# Reading a LigA-like helical site with a nanobody, mutation by mutation

The most distinctive residue of this site is a glutamate on a helix, with an arginine beside it and a greasy leucine and isoleucine a little further along. A binder here has to satisfy charge and bury hydrophobic surface at once. The target is a LigA subunit domain-containing protein of the extradiol dioxygenase LigAB, from Acidobacteriota. The binder is a nanobody. Nothing here was measured: structures and binding effects alike are computational predictions.

Target sequence: MSQRSVEQVIGRLATDEDFRRRFEAEREAVLQELIASGLPLTPVETRAILDLDFTACRRFARCIDARLQKISLRKFIQRRNDK

Starting nanobody: QVQLQESGGGLVQAGGSLRLSCTASGRSLRNYALGWFRQAPGKDREFVAAIRWSSGSTDNAGSVKGRFTISRDNAKNTVYLQMNSLKPEDTAVYYCAAWFLVYGNSAENVLYWGQGTQVTVSS

Predicted starting complex, target first:
Amino acid sequence: MSQRSVEQVIGRLATDEDFRRRFEAEREAVLQELIASGLPLTPVETRAILDLDFTACRRFARCIDARLQKISLRKFIQRRNDK
Amino acid sequence: QVQLQESGGGLVQAGGSLRLSCTASGRSLRNYALGWFRQAPGKDREFVAAIRWSSGSTDNAGSVKGRFTISRDNAKNTVYLQMNSLKPEDTAVYYCAAWFLVYGNSAENVLYWGQGTQVTVSS
């Protein structure tokens, strides 16, 4: 179901900092890899995701409780250095 | 947001030639196929030709093979369709289009369309 695929992309944008950073830098490549790996996105859905406002995506991600966030390599290294 | 703007359409006599241009802007074309579709009155949009931006490889519909050539200018972010030996059945609105390489060359797979340019071939 392509709607579930859209939810997966939006959810990753909200909770996965490494995915957000890669999406900002090379969103076409990211989406092509997902489609090639079997994530069923229609062209209409794909165009909508490509045209997302990344500033809005970052603001929304900040609303999500940190405990729901996926741990990134950068934050893992920072936590180790802080301790 | 890839914006596509076509130019070069017009009226031409059968056997004549036209060159269509399509300039793309907004984001890198690296991951896209760019190309042309056409729509004659009362018909569906049909694939004409495509070029994979990164490799430069091309594909043409059988109906235009040997008559139309697609090419690109990387520096200008521009794709060209050279149309030779034009026939009245080539009369259509020609649309520039962009889509991902992982999709096939079908109108339903197109991510971005231009506004279209009319090509009319008189007998």

Numbering is sequential along each chain. The glutamate is target Glu28; its neighbours are target Arg27, Leu31 and Ile35. In the starting model, Arg27 of the nanobody's CDR1 formed salt bridges with target Glu28 and Asp51, while Asn31 and Tyr32 also met Glu28. From CDR3, Phe100 covered the hydrophobic patch, and Leu111 and Tyr112 reached target Arg47. Each round below changed the best design so far, called the baseline.

## Round 1: N31G and F100V

Asn31 in CDR1 packed against target Glu28 and made a backbone hydrogen bond to Gln32. Phe100 in CDR3 lay across Glu28, Leu31, Gln32, Ile35, Thr46 and Leu50. With both mutations, predicted affinity fell sharply, and the baseline stayed. The variant could not be placed reliably, so its contacts are unknown. Valine is smaller than phenylalanine and not aromatic, so it probably filled the patch less well.

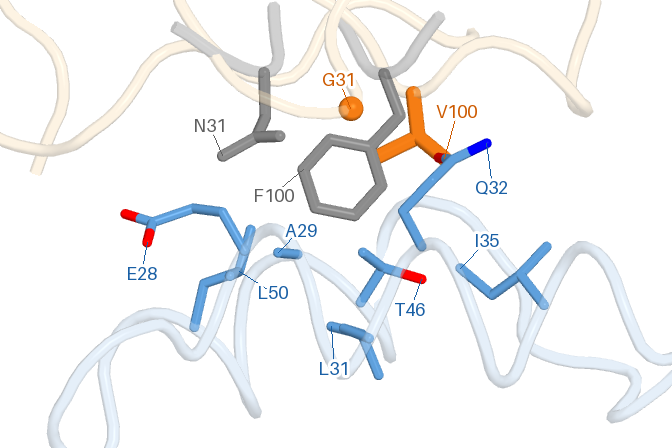
N31G and F100V, with old side chains gray, new ones orange and target residues, including Glu28, Leu31 and Ile35, blue. Only one of the repeated predictions is pictured each time, with dashes for its possible hydrogen bonds; the text counts only contacts that most of the models share.

## Round 2: F100Y and L101I

Phe100 still covered the same patch, and its neighbour Leu101 made a backbone hydrogen bond to target Gln32. The pair was predicted to be severely damaging and was dropped. Again the model gave no trustworthy placement. Tyrosine keeps the ring but adds a polar hydroxyl, which may suit a mostly greasy pocket poorly; L101I could have contributed too.

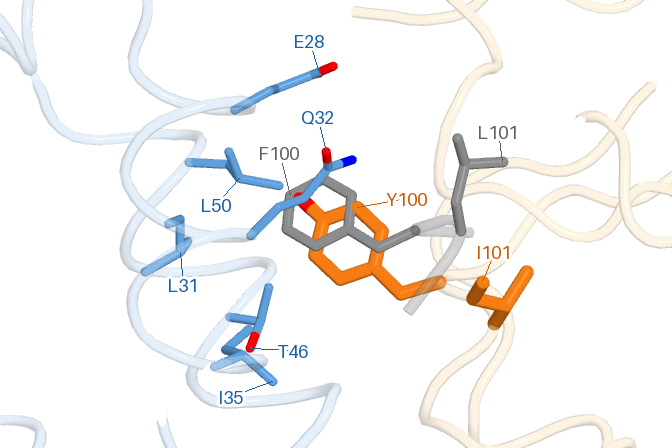
F100Y and L101I beside target Leu31, Gln32, Ile35 and Leu50.

## Round 3: S55D and Y103L

Ser55 in CDR2 had no steady contact with the target. Tyr103 in CDR3 packed on target Ile35 and Pro43, and its side chain hydrogen-bonded to Thr46 and to the backbone of Leu41. This variant came out ahead in the prediction and became the baseline. Leu103 only grazed Ile35, and Asp55 still touched nothing. Asn31 exchanged its backbone hydrogen bond to Gln32 for a side-chain one, while Val102 moved from Ile35 and Ala36 to Gln32. The contacts do not explain the gain, since more were lost than made at position 103.

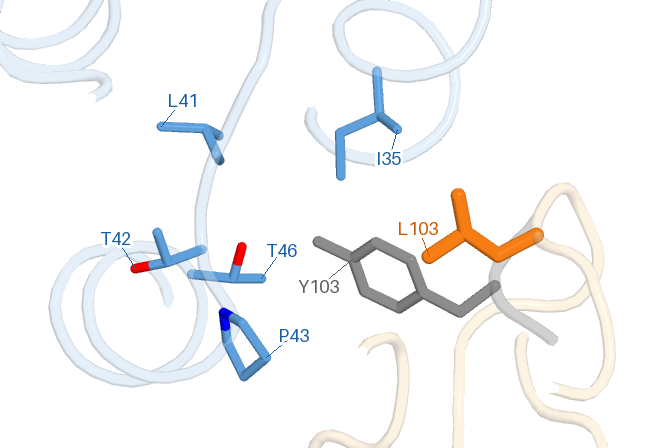
Y103L near target Ile35, Leu41, Pro43 and Thr46.

## Round 4: Y32Q, F100P and Y112H

In the new baseline, Tyr32 packed on target Glu28, Phe100 on the hydrophobic patch and Tyr112 on Arg47. The triple mutant was predicted to bind far more weakly, so the baseline was unchanged. No dependable pose emerged. All three mutations removed a large aromatic side chain or shrank it, a likely loss of packing, though their shares cannot be separated.

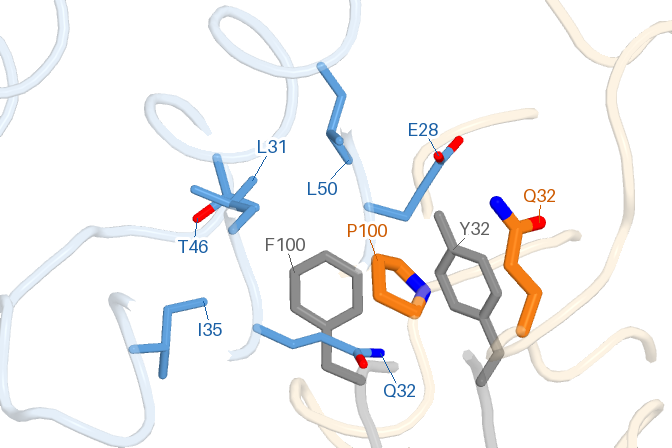
Y32Q and F100P near target Glu28, Leu31, Ile35 and Leu50.

## Round 5: F100W, N109S and L111R

Leu111 in CDR3 packed on target Pro43, Thr46 and Arg47 and made a backbone hydrogen bond to Arg47. Phe100 held its patch; Asn109 had no steady contact. Predicted affinity was much lower, and the mutations were set aside. Their contacts could not be read with confidence. Arginine at 111 would bring positive charge towards target Arg47, a plausible source of repulsion, while tryptophan may have been too bulky at 100.

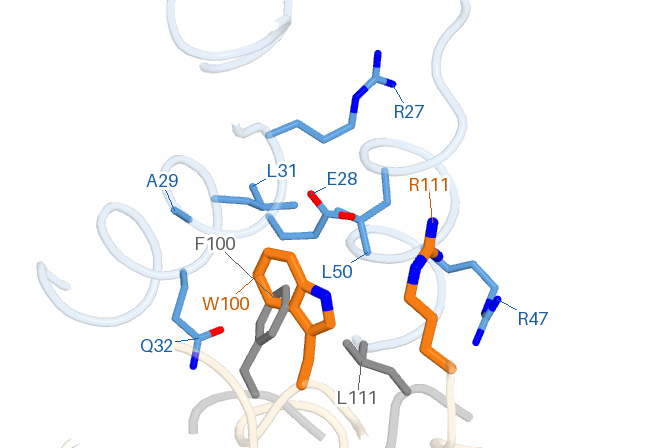
F100W and L111R near target Glu28, Leu31, Arg47 and Leu50.

## Round 6: A33R and S106N

Ala33 in CDR1 and Ser106 in CDR3 both lacked steady target contacts. Together, their replacements were predicted to be advantageous and were carried forward. Neither Arg33 nor Asn106 gained a steady contact, so the interface offers no explanation.

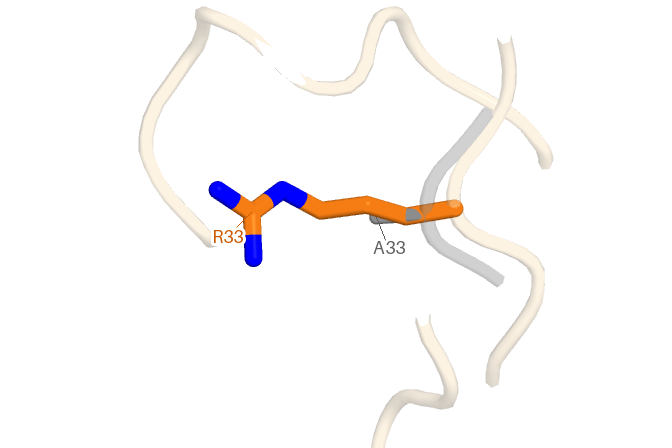
A33R, with no target residue close enough to be drawn.

## Round 7: V102F, L111Y and Y112P

Val102 packed on target Gln32 and made a backbone hydrogen bond to it. Leu111 and Tyr112 occupied the Arg47 end of the site. The combination fell far behind in the prediction, and the baseline held. With no settled pose, new contacts cannot be assigned. Proline is smaller than tyrosine and not aromatic, so packing on Arg47 was probably lost; the larger side chains at 102 and 111 may have added strain.

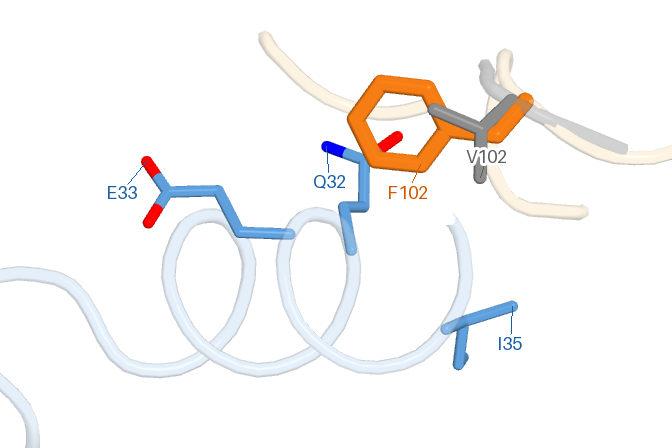
V102F laid onto the earlier design's pose, near target Gln32, Glu33 and Ile35.

## Round 8: L34I and G104P

Neither Leu34 in CDR1 nor Gly104 in CDR3 had steady target contact. The pair was predicted to be tolerated, with affinity essentially unchanged, and was not adopted. Both positions remained away from the target, although Leu111 now also packed on Arg47. Leucine and isoleucine are equally greasy and similar in size, which fits a neutral result.

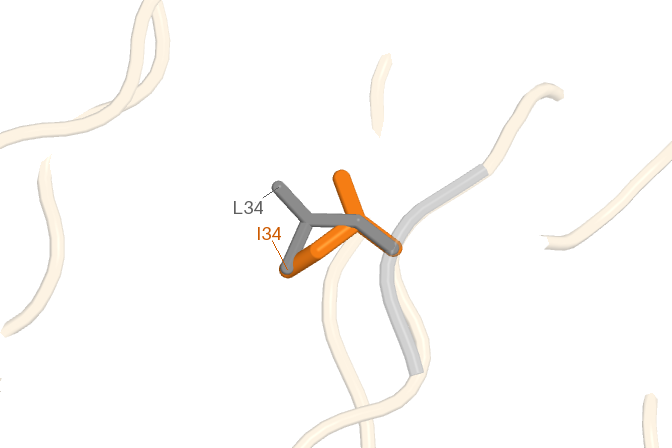
L34I, with no target residue close enough to be drawn.

## Round 9: Y32I and F100Y

Tyr32 packed on target Glu28, and Phe100 covered Glu28, Leu31, Gln32, Ile35 and Thr46. Predicted affinity dropped steeply, leaving the baseline in place. The variant's placement was too uncertain to interpret. F100Y had now failed beside two different partners, consistent with a preference for a ring without a polar group, but Y32I also removed an aromatic ring.

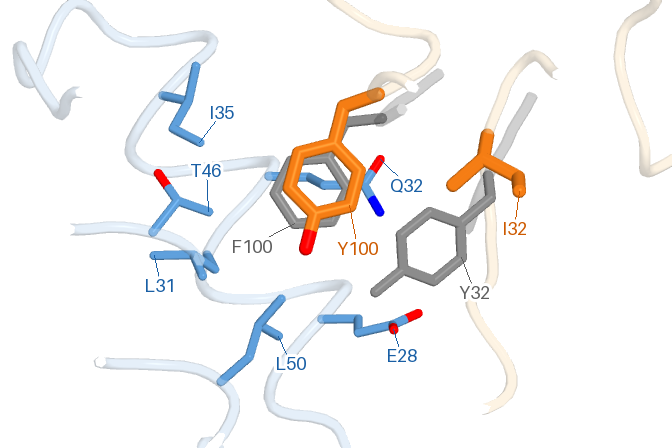
Y32I and F100Y near target Glu28, Leu31, Gln32 and Ile35.

## Round 10: R27I, V110A and Y112E

The nanobody's Arg27 formed a salt bridge with target Glu28 despite lying close to target Arg27. Val110 made only marginal contact with Pro43 and Arg47, and Tyr112 packed on Arg47. The trio was predicted to be highly damaging and was rejected. Its pose was unreliable. Isoleucine cannot form a salt bridge, so losing that partner for Glu28 is one probable cost.

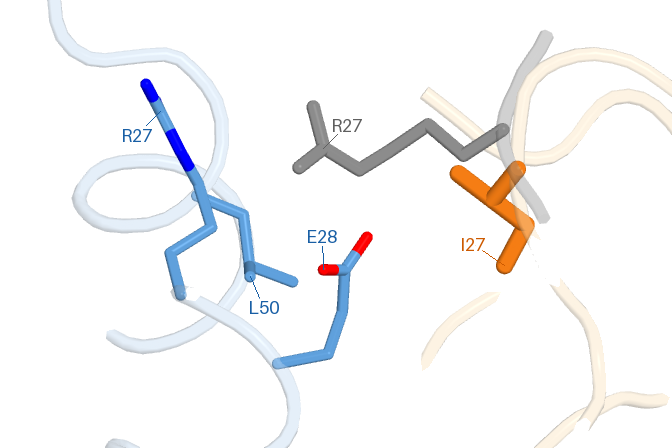
R27I near target Arg27, Glu28 and Leu50.

## Round 11: V102A, L111F and Y112M

These CDR3 residues lined the stretch from target Gln32, under Val102, to Arg47, under Leu111 and Tyr112. Changing all three was predicted to weaken binding greatly, and none was kept. No clear set of contacts replaced the old one. Alanine offers less surface than valine, and methionine lacks tyrosine's ring; either change could have cost packing.

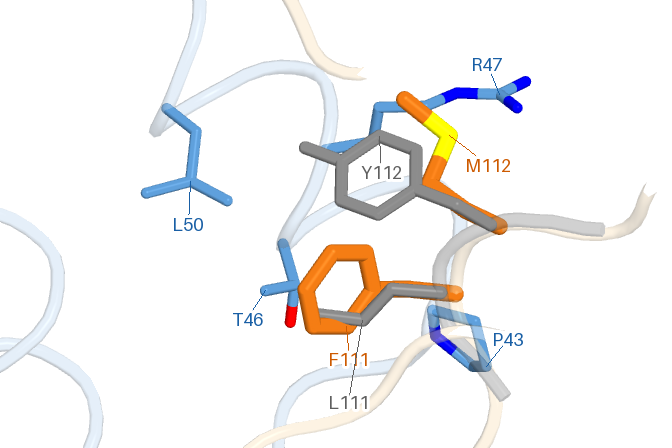
L111F and Y112M near target Pro43, Thr46, Arg47 and Leu50.

## Round 12: Y32V and L111M

Tyr32 met target Glu28, while Leu111 packed on Pro43 and Thr46 and kept its backbone hydrogen bond to Arg47. The double mutant came out far behind in the prediction, so the baseline survived. Its binding mode was unresolved. Valine is much smaller than tyrosine, and methionine more flexible than leucine, so weaker packing is likely at one or both positions.

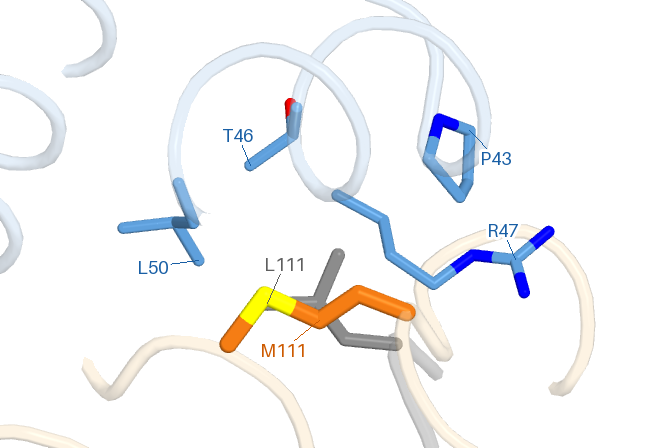
L111M near target Pro43, Thr46, Arg47 and Leu50.

## Round 13: R27K, Y32E and L111Y

Arg27 and Tyr32 both addressed target Glu28, and Leu111 held the Pro43 and Thr46 side. Predicted affinity again fell heavily, and the mutations were discarded. The model did not settle on a usable pose. Lysine preserves the positive charge, so charge loss at 27 cannot be blamed; glutamate at 32 would face target Glu28, where like charges probably repel.

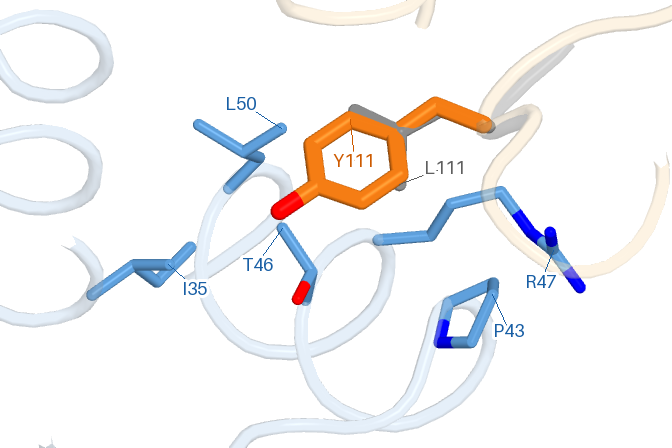
L111Y laid onto the earlier design's pose, near target Ile35, Pro43, Thr46 and Arg47.

## Round 14: S28A, L34I and E108D

Ser28 and Leu34 in CDR1 had no steady target contact, and Glu108 in CDR3 only skimmed Pro43. The trio was predicted to bind more tightly and became the baseline. Ala28 now packed on target Glu28, and Leu111 extended onto Arg47; Asp108 still just brushed Pro43. The added packing may have helped, but the benefit cannot be assigned to one mutation.

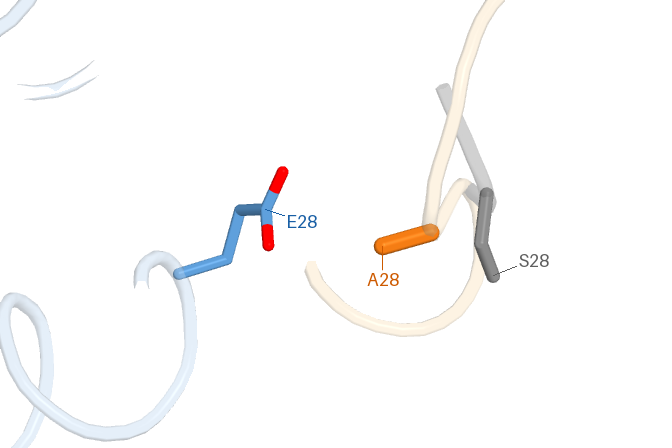
S28A beside target Glu28.

## Round 15: V102W and Y112M

Val102 packed on target Gln32 and hydrogen-bonded to it through its backbone; Tyr112 packed on Arg47. The pair was predicted to be strongly damaging and was not retained. Where the new side chains settled is unclear. Tryptophan is far larger than valine and may not fit in the space beside Gln32.

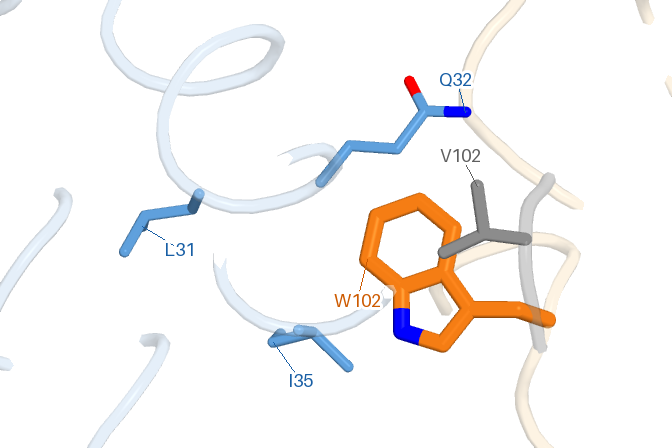
V102W near target Leu31, Gln32 and Ile35.

## Round 16: L101P and Y112E

Leu101 made its backbone hydrogen bond to target Gln32, and Tyr112 packed on Arg47. Predicted affinity was lower, plainly but not drastically, and the baseline remained. This time the pose was readable: Pro101 and Glu112 made only faint contact with Gln32 and Arg47. Hydrogen bonds from Asn31 and Val102 to Gln32 disappeared, as did Leu111's packing on Arg47, while Val102 gained contact with Ala36. Proline restricts the backbone, which may have disturbed this stretch.

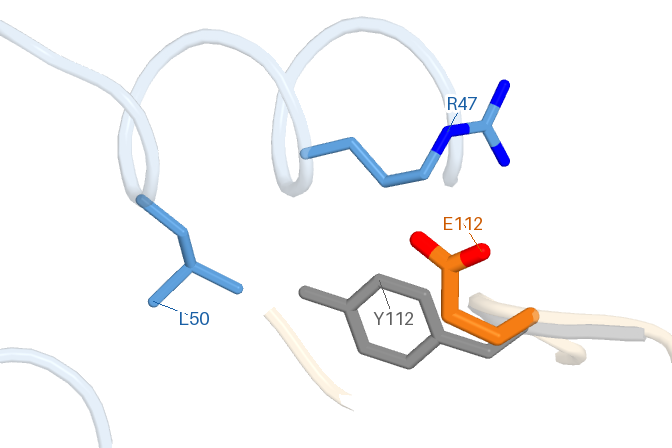
Y112E near target Arg47 and Leu50.

## Round 17: R27S and L111K

Arg27 packed on target Arg27 and Glu28 and kept its salt bridge to Glu28. Leu111 packed on Pro43, Thr46 and Arg47, with its backbone hydrogen bond to Arg47. The double mutant was predicted to bind much more weakly and was turned down. No firm pose was found. Serine gives up the positive charge facing Glu28, while lysine brings one towards Arg47, so unfavorable electrostatics are a reasonable inference.

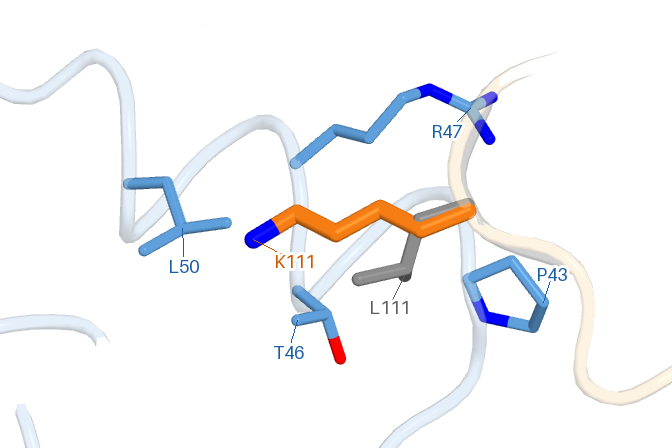
L111K laid onto the earlier design's pose, near target Pro43, Thr46, Arg47 and Leu50.

## The final design

The baseline from round 14 was the overall best, carrying S28A, A33R, L34I, S55D, Y103L, S106N and E108D. Its predicted affinity was far higher than the starting design's, with moderate confidence in the modelled interface.

Final nanobody: QVQLQESGGGLVQAGGSLRLSCTASGRALRNYRIGWFRQAPGKDREFVAAIRWSDGSTDNAGSVKGRFTISRDNAKNTVYLQMNSLKPEDTAVYYCAAWFLVLGNNADNVLYWGQGTQVTVSS

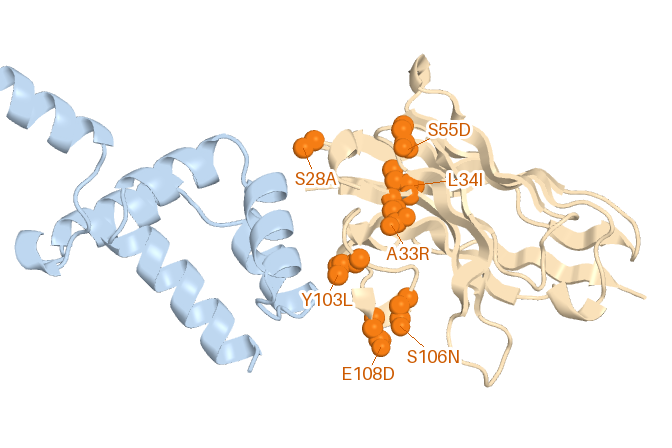
The whole final complex, target pale blue and binder pale orange, with side chains that differ from the start as orange spheres.

## What this target wants from a binder

The predictions favor a phenylalanine at binder position 100, set against target Leu31, Ile35 and Leu50. Valine, tyrosine, proline and tryptophan all accompanied large losses there, though always alongside other mutations. At 111 they favor leucine against Pro43, Thr46 and Arg47; positive, aromatic and methionine replacements all belonged to failed combinations.

Around target Glu28, they favor arginine at 27 and tyrosine at 32, with a small alanine at 28 as a possible help. Lysine at 27 remains unresolved, because its partners may have caused the loss. Near Gln32, a modest valine at 102 and an undisturbed backbone at 101 look safest. Tyrosine at 112 suits Arg47 better than anything tried, again with shared blame.

The pattern to avoid is extra positive charge near Arg47, negative charge facing Glu28, and shrinking or enlarging the side chains that fill the central patch. Position 103 proved more forgiving: losing tyrosine's hydrogen bonds there accompanied a gain. Positions away from the target, such as 33, 55 and 106, also took part in improvements, but the contacts do not say why.